Engineer: A loop tyrosine, flanked by an isoleucine and a proline, marks this site on a metal-dependent HD superfamily phosphohydrolase from Bacteroidota.

The target sequence is: MSTSLQLEFQHIVGQYSTDQNLIQSYWLEIKKQYETAGRYYHNLTHLKNILEELNEIRAEINDWEAILCSVFYHDIIYDARAQDNEEQSAQLAKERLTILQLPESKIELIFNQIIATKQHRKSTNSDINYFLDADLSILGKDWEQYKRYYQNIRKEYAIYPDDVYNHGRKKTLTHFLTFETIFNTPYFKSKYENQARHNIEKELNLLH

The starting minibinder is: MTEHERLTPEQRQERAQRLLDQYMAFKARMEREGRPEAASNPKLIESIVGMLTTPDPREMLDAIREAQRIMAAN

Backbone model:
Amino acid sequence: MSTSLQLEFQHIVGQYSTDQNLIQSYWLEIKKQYETAGRYYHNLTHLKNILEELNEIRAEINDWEAILCSVFYHDIIYDARAQDNEEQSAQLAKERLTILQLPESKIELIFNQIIATKQHRKSTNSDINYFLDADLSILGKDWEQYKRYYQNIRKEYAIYPDDVYNHGRKKTLTHFLTFETIFNTPYFKSKYENQARHNIEKELNLLH
Amino acid sequence: MTEHERLTPEQRQERAQRLLDQYMAFKARMEREGRPEAASNPKLIESIVGMLTTPDPREMLDAIREAQRIMAAN
Repeated sequence: MSTSLQLEFQHIVGQYSTDQNLIQSYWLEIKKQYETAGRYYHNLTHLKNILEELNEIRAEINDWEAILCSVFYHDIIYDARAQDNEEQSAQLAKERLTILQLPESKIELIFNQIIATKQHRKSTNSDINYFLDADLSILGKDWEQYKRYYQNIRKEYAIYPDDVYNHGRKKTLTHFLTFETIFNTPYFKSKYENQARHNIEKELNLLH
Repeated sequence: MTEHERLTPEQRQERAQRLLDQYMAFKARMEREGRPEAASNPKLIESIVGMLTTPDPREMLDAIREAQRIMAAN
């Protein structure tokens, strides 16, 4: 798992930097953060799953290098208690990718892709919408996969008492159901929209 | 709204943890007193969730005060 992700990261940033020691150190930083204890969902498996979803629609992606960089960095800073994880992750991506000499316009796109994961609001940029949909694809998986996902999220939020967690979870899930569509791109909407709404409604019925 | 009410991320985490600890103690007391529904009061829970989710430090402090007021009234 991490070897495949490592090769993808090194291949992308290796187009811009020849400093192999630096590239390796940034990969080790990514790996260390996603392997942090307490990351039951927001770990390397999450990155692999998003990459797999994006590979299915690679032909629809205008800047593949940017979207892959966004995969690696979008949850690199994650603390269930923090309110600015996405901002910190986007800033770290900008700092690291600037040092690796990626073009400024590509870094700006990556930054905006990561920031967009905060609210998952539809963008005017097609690649951003595909990234957001891939990030949410877990909602539309079969029930057993969805259940493992929300149980893992519960574990990440272990600091919160059940009454508090359940109220917040209900609010989040209800908010998704107010969207006209959860998924904004044709592929992801066709594949996942109906199952995601079913999964969310089923979880809501289990929350008190 | 004054600058002295601005909170660093670390200060926000500390205050959030403190309120959660207070809530757990309150919940345990209500269970011992035979009034467990007081700890499930929707206004109390909404205040705690509001504290945990708002990006605005002033709203966070207001939510903390409201949660504490409700717990103190019981």

How do they meet?

Analyst: That tyrosine, Tyr160, forms a largely nonpolar patch on the target with Pro161 and Val164, bordered by Arg81, Gln83, Asp163 and His167. The binder covers it mainly with its first and third helices. All structures and outcomes here are computed, with no affinity measured.

Engineer: What about arginine in place of the binder's Ala39, which grazes target Asp163 from helix 2?

Analyst: Predicted binding is about the same, so the parent sequence, our best so far, stays. Arg39 also only grazes Asp163. Binder Lys27 gains a salt bridge to that aspartate while Ser40 loses its hydrogen bond, so gains and losses may cancel.

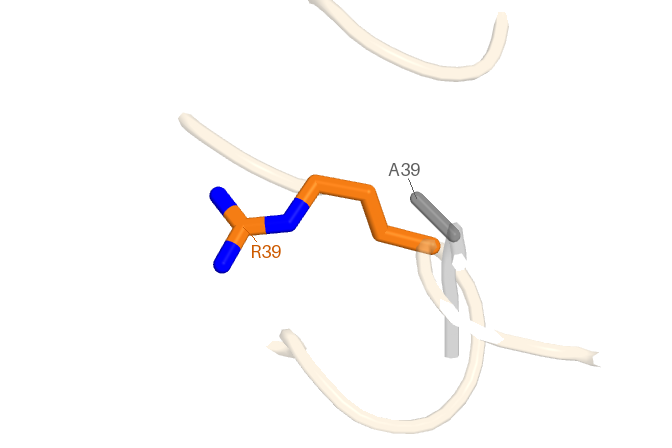
Arginine in place of Ala39, with the old side chain gray and the new orange; target residues, blue in close-ups, are too distant to appear. Each close-up shows one of several predicted models, with close polar atoms joined by dashes; the text follows the consensus of the predictions, so the two can differ.

Engineer: And histidine in place of Gln13, with serine in place of Ile48? The originals rest against target Arg81 and Val164, respectively.

Analyst: The pair is predicted to impair binding and is dropped. No reliable pose emerges. Serine probably leaves the valine poorly covered, though either swap could be responsible.

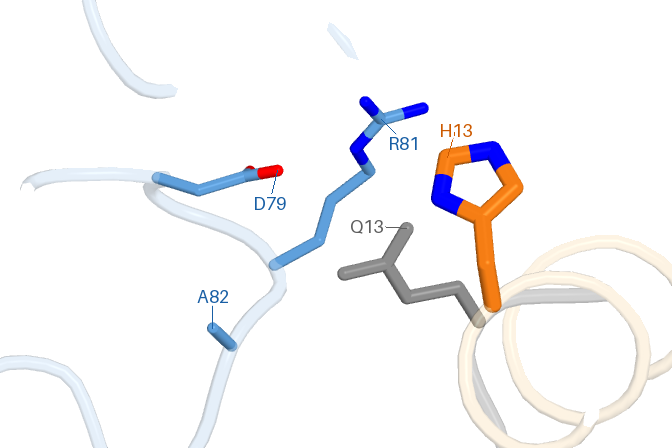
Histidine in place of Gln13, overlaid on the parent's pose near target Asp79, Arg81 and Ala82.

Engineer: Serine in place of Thr53, a helix 3 residue with no steady target contact?

Analyst: Expected binding hardly moves, and threonine stays. Ser53 just brushes target Gln83, suggesting that the missing methyl group contributes little.

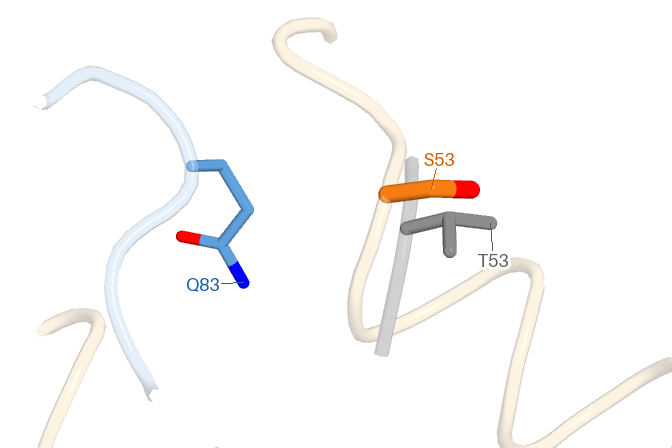
Serine in place of Thr53, beside target Gln83.

Engineer: How about alanine in place of Glu10, in helix 1, also without a steady partner?

Analyst: That is predicted to leave binding much as it is, so it isn't kept. Alanine finds no partner on the target either.

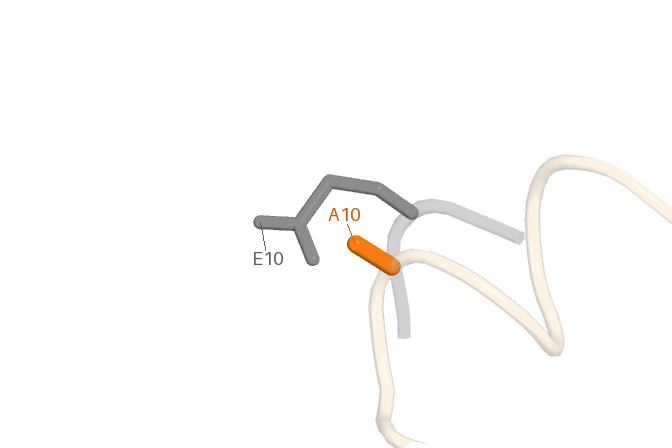
Alanine in place of Glu10, with no target residue in range.

Engineer: Binder Tyr23 lies against target Pro161 and Val164, and both it and Ser40 hydrogen-bond to target Asp163. What of aspartate in place of Tyr23, plus histidine in place of Ser40?

Analyst: Together they are predicted to impair binding, and the parent sequence stands. The variant's placement is uncertain. Trading an aromatic ring for a negative charge near Asp163 looks costly, but histidine may contribute too.

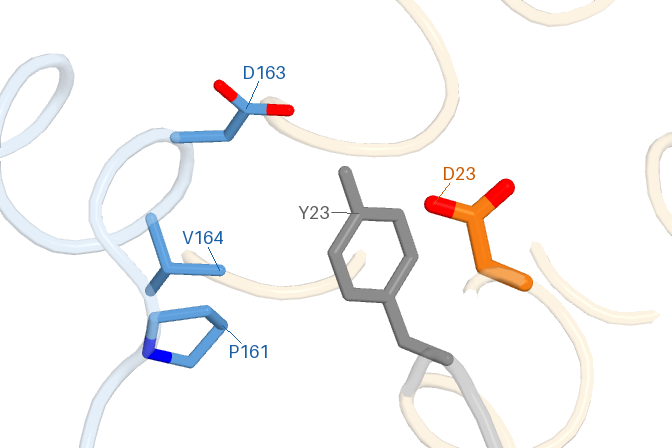
Aspartate in place of Tyr23, with target Pro161, Asp163 and Val164.

Engineer: Suppose only that hydrogen-bonding serine changes, with tyrosine in place of Ser40?

Analyst: Serine stays, because tyrosine is predicted to impair binding. Without a dependable pose I can only infer that the bulky ring cannot position its hydroxyl for target Asp163 as serine does.

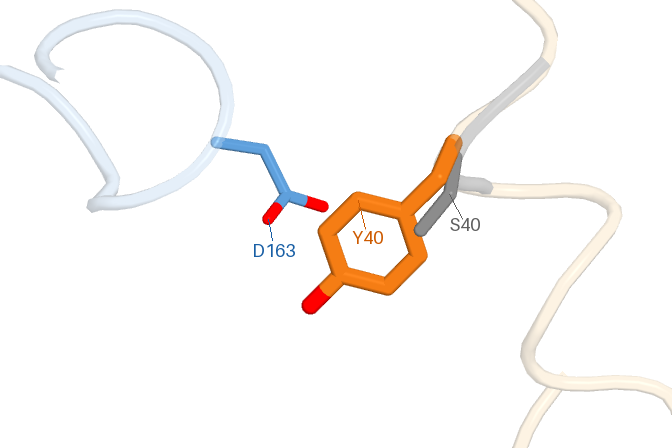
Tyrosine in place of Ser40, overlaid on the parent's pose beside target Asp163.

Engineer: In helix 3, Glu46 skims target His167 and Ile48 meets target Val164. What does leucine in place of each do?

Analyst: This variant is predicted to impair binding and is set aside. It has no convincing bound arrangement. Leucine branches differently from isoleucine and may fit the valine less well, or losing the glutamate may matter.

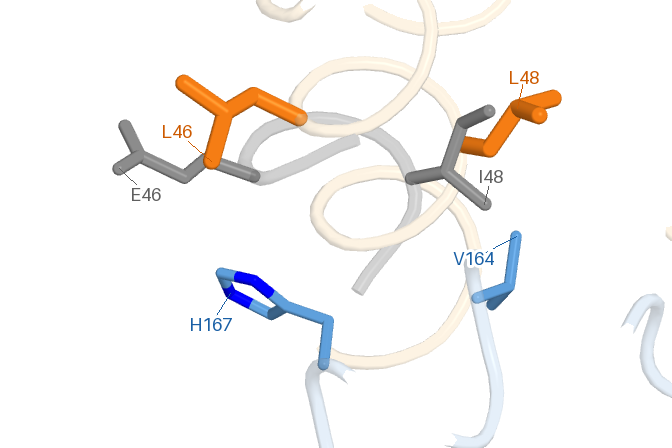
Leucine in place of both Ile48 and Glu46, with target Val164 and His167.

Engineer: Take glutamate in place of Gln11 and histidine in place of Gln17, in helix 1. Gln11 has no lasting contact, and Gln17 just reaches target Ile159.

Analyst: The combination is predicted to improve binding and becomes the parent sequence. His17 settles against target Arg81, and binder Met51 gains a backbone hydrogen bond with target Gln83. A ring lying against arginine is a plausible benefit, although Glu11, still without a contact, could help indirectly.

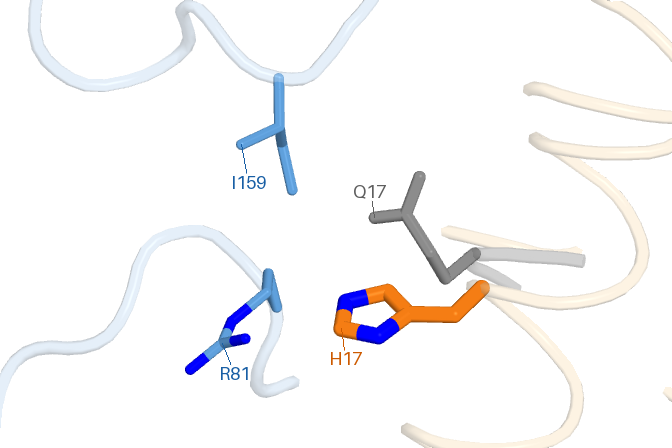
Histidine in place of Gln17, with target Arg81 and Ile159.

Engineer: Then alanine in place of Met51, the helix 3 residue making that backbone bond?

Analyst: It is predicted to improve binding, and it carries forward. Ala51 has only faint contact with target Gln83, while binder Leu20 now meets target Pro161. A smaller side chain may let the helices settle differently, but the contacts don't fully explain the gain.

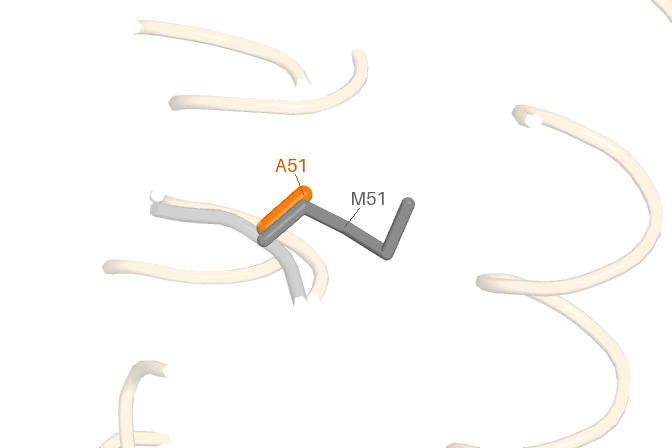
Alanine in place of Met51, with no target residue near enough to show.

Engineer: Thr53 now lightly touches target Gln83 and Lys171. What happens with tyrosine in its place?

Analyst: The prediction is impaired binding, so threonine remains. Tyr53 merely skims target Gln83, Tyr157 and Gly168, perhaps adding bulk without finding a snug fit.

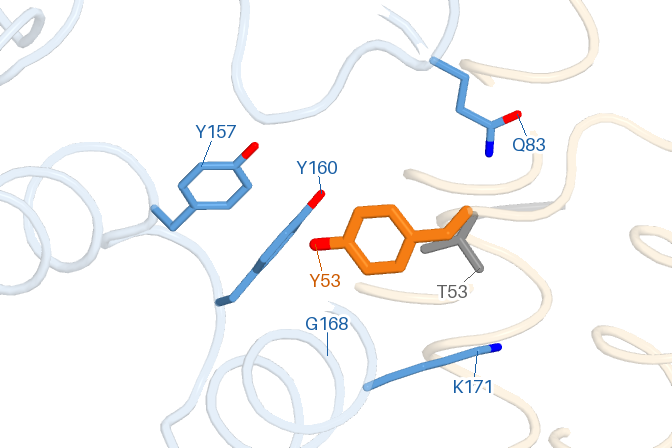
Tyrosine in place of Thr53, among target Gln83, Tyr157, Tyr160, Gly168 and Lys171.

Engineer: And tryptophan in place of His17, which leans on target Arg81, with threonine in place of Glu46, which grazes target His167?

Analyst: These swaps are predicted to impair binding, and neither is kept. Yet Trp17 hydrogen-bonds to the backbone of Arg81 and lies against target Arg81, Ile159 and Tyr160, while Thr46 still grazes His167. The contacts don't account for the loss, and neither swap can be singled out.

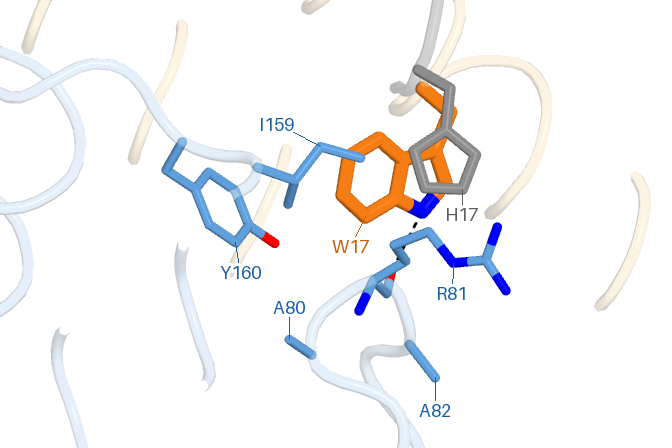
Tryptophan in place of His17, with target Ala80, Arg81, Ala82, Ile159 and Tyr160.

Engineer: Consider glutamate in place of Ile48 and histidine in place of Leu52. Ile48 covers target Val164, while Leu52 touches target Tyr160 and makes a backbone hydrogen bond with target Gln83.

Analyst: That is predicted to impair binding severely, so the parent sequence holds. There is no trustworthy pose. Burying charged or polar groups against a nonpolar patch means stripping away their water with little in return, which is the likely cost.

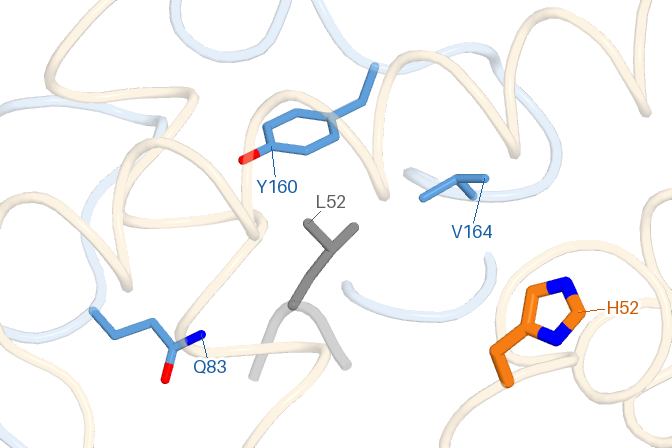
Histidine in place of Leu52, overlaid on the parent's pose with target Gln83, Tyr160 and Val164.

Engineer: What about tyrosine in place of Met24, which meets target Pro161 from helix 1?

Analyst: Tyrosine is predicted to impair binding and is discarded. It keeps the proline contact and hydrogen-bonds to the backbone of target Ile159, but binder Leu20 loses Pro161 and binder Tyr23 loses target Val164. The ring may displace its neighbours.

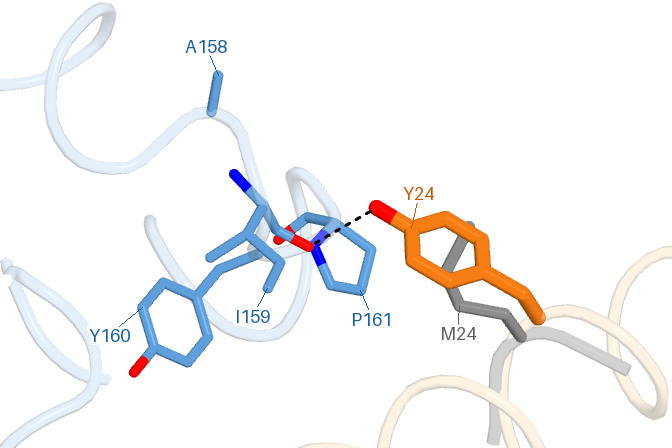
Tyrosine in place of Met24, with target Ala158, Ile159, Tyr160 and Pro161.

Engineer: And lysine in place of Met24, against the same proline?

Analyst: Predicted binding improves, and lysine joins the parent sequence. It too touches target Pro161 and bonds to the Ile159 backbone, while binder His17 gains contact with target Tyr160 and a hydrogen bond to the Arg81 backbone. Since tyrosine also bonds to Ile159, lysine's advantage may be a slim, flexible chain that gets there without disturbing nearby packing.

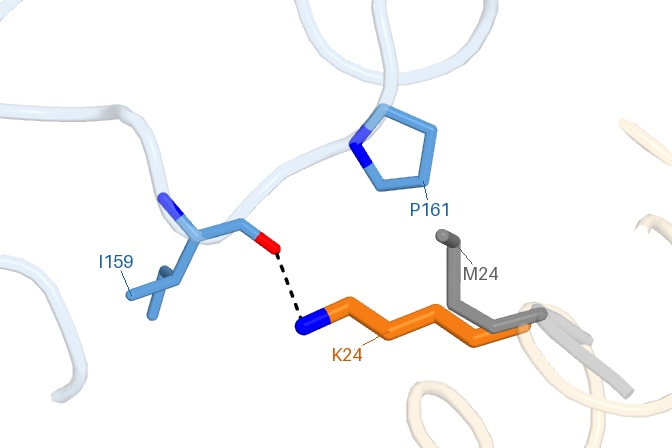
Lysine in place of Met24, with target Ile159 and Pro161.

Engineer: How about alanine in place of Glu10, now close to target Asp84, plus asparagine in place of Ser47, which has no stable contact from helix 3?

Analyst: The two are predicted to improve binding, and both are kept. Neither new residue steadily touches the target. Relief of repulsion from Asp84 could explain the difference from the earlier Ala10 variant, whose parent lacks that close approach, but Asn47 may also contribute.

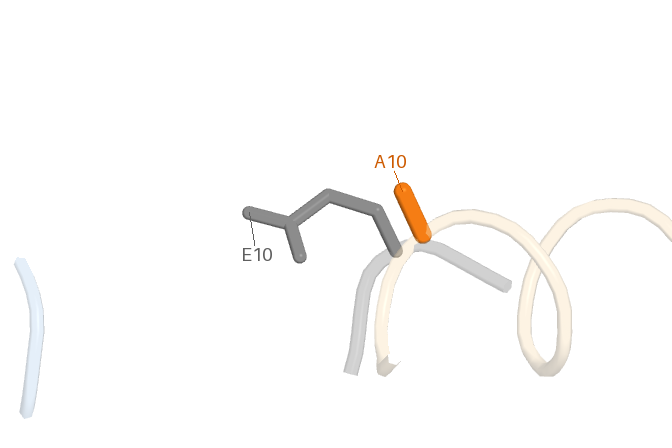
Alanine in place of Glu10, with no target residue close enough to draw.

Engineer: Which design comes out best overall?

Analyst: The one carrying Ala10, Glu11, His17, Lys24, Asn47 and Ala51. It is predicted to bind far better than the start, with a confidently modelled interface.

Its sequence is: MTEHERLTPAERQERAHRLLDQYKAFKARMEREGRPEAASNPKLIENIVGALTTPDPREMLDAIREAQRIMAAN

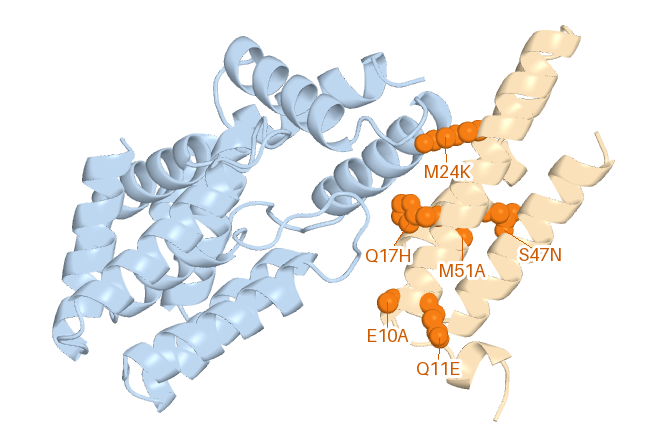
The final complex, with the target pale blue, the binder pale orange and side chains that differ from the start as orange spheres.

Engineer: So what does this target want from a binder?

Analyst: The predictions favor nonpolar cover for the central patch: binder Leu20 and Leu52 on target Tyr160, binder Tyr23 across target Pro161 and Val164, and binder Ile45, Ile48 and Val49 around that valine.

At the rim, they favor polar side chains of suitable size: a small Ser40 for target Asp163, a flexible Lys24 for the backbone of target Ile159, and Gln13 and His17 against target Arg81. Binder Leu52 and Thr54 add backbone hydrogen bonds with target Gln83, and alanine is preferred to methionine at binder position 51.

They disfavor tyrosine at binder positions 24, 40 and 53, variants that put charged or polar residues into the nonpolar centre, and possibly negative charge near target Asp84. An added hydrogen bond is not enough by itself to improve predicted binding, especially if the surrounding packing is lost.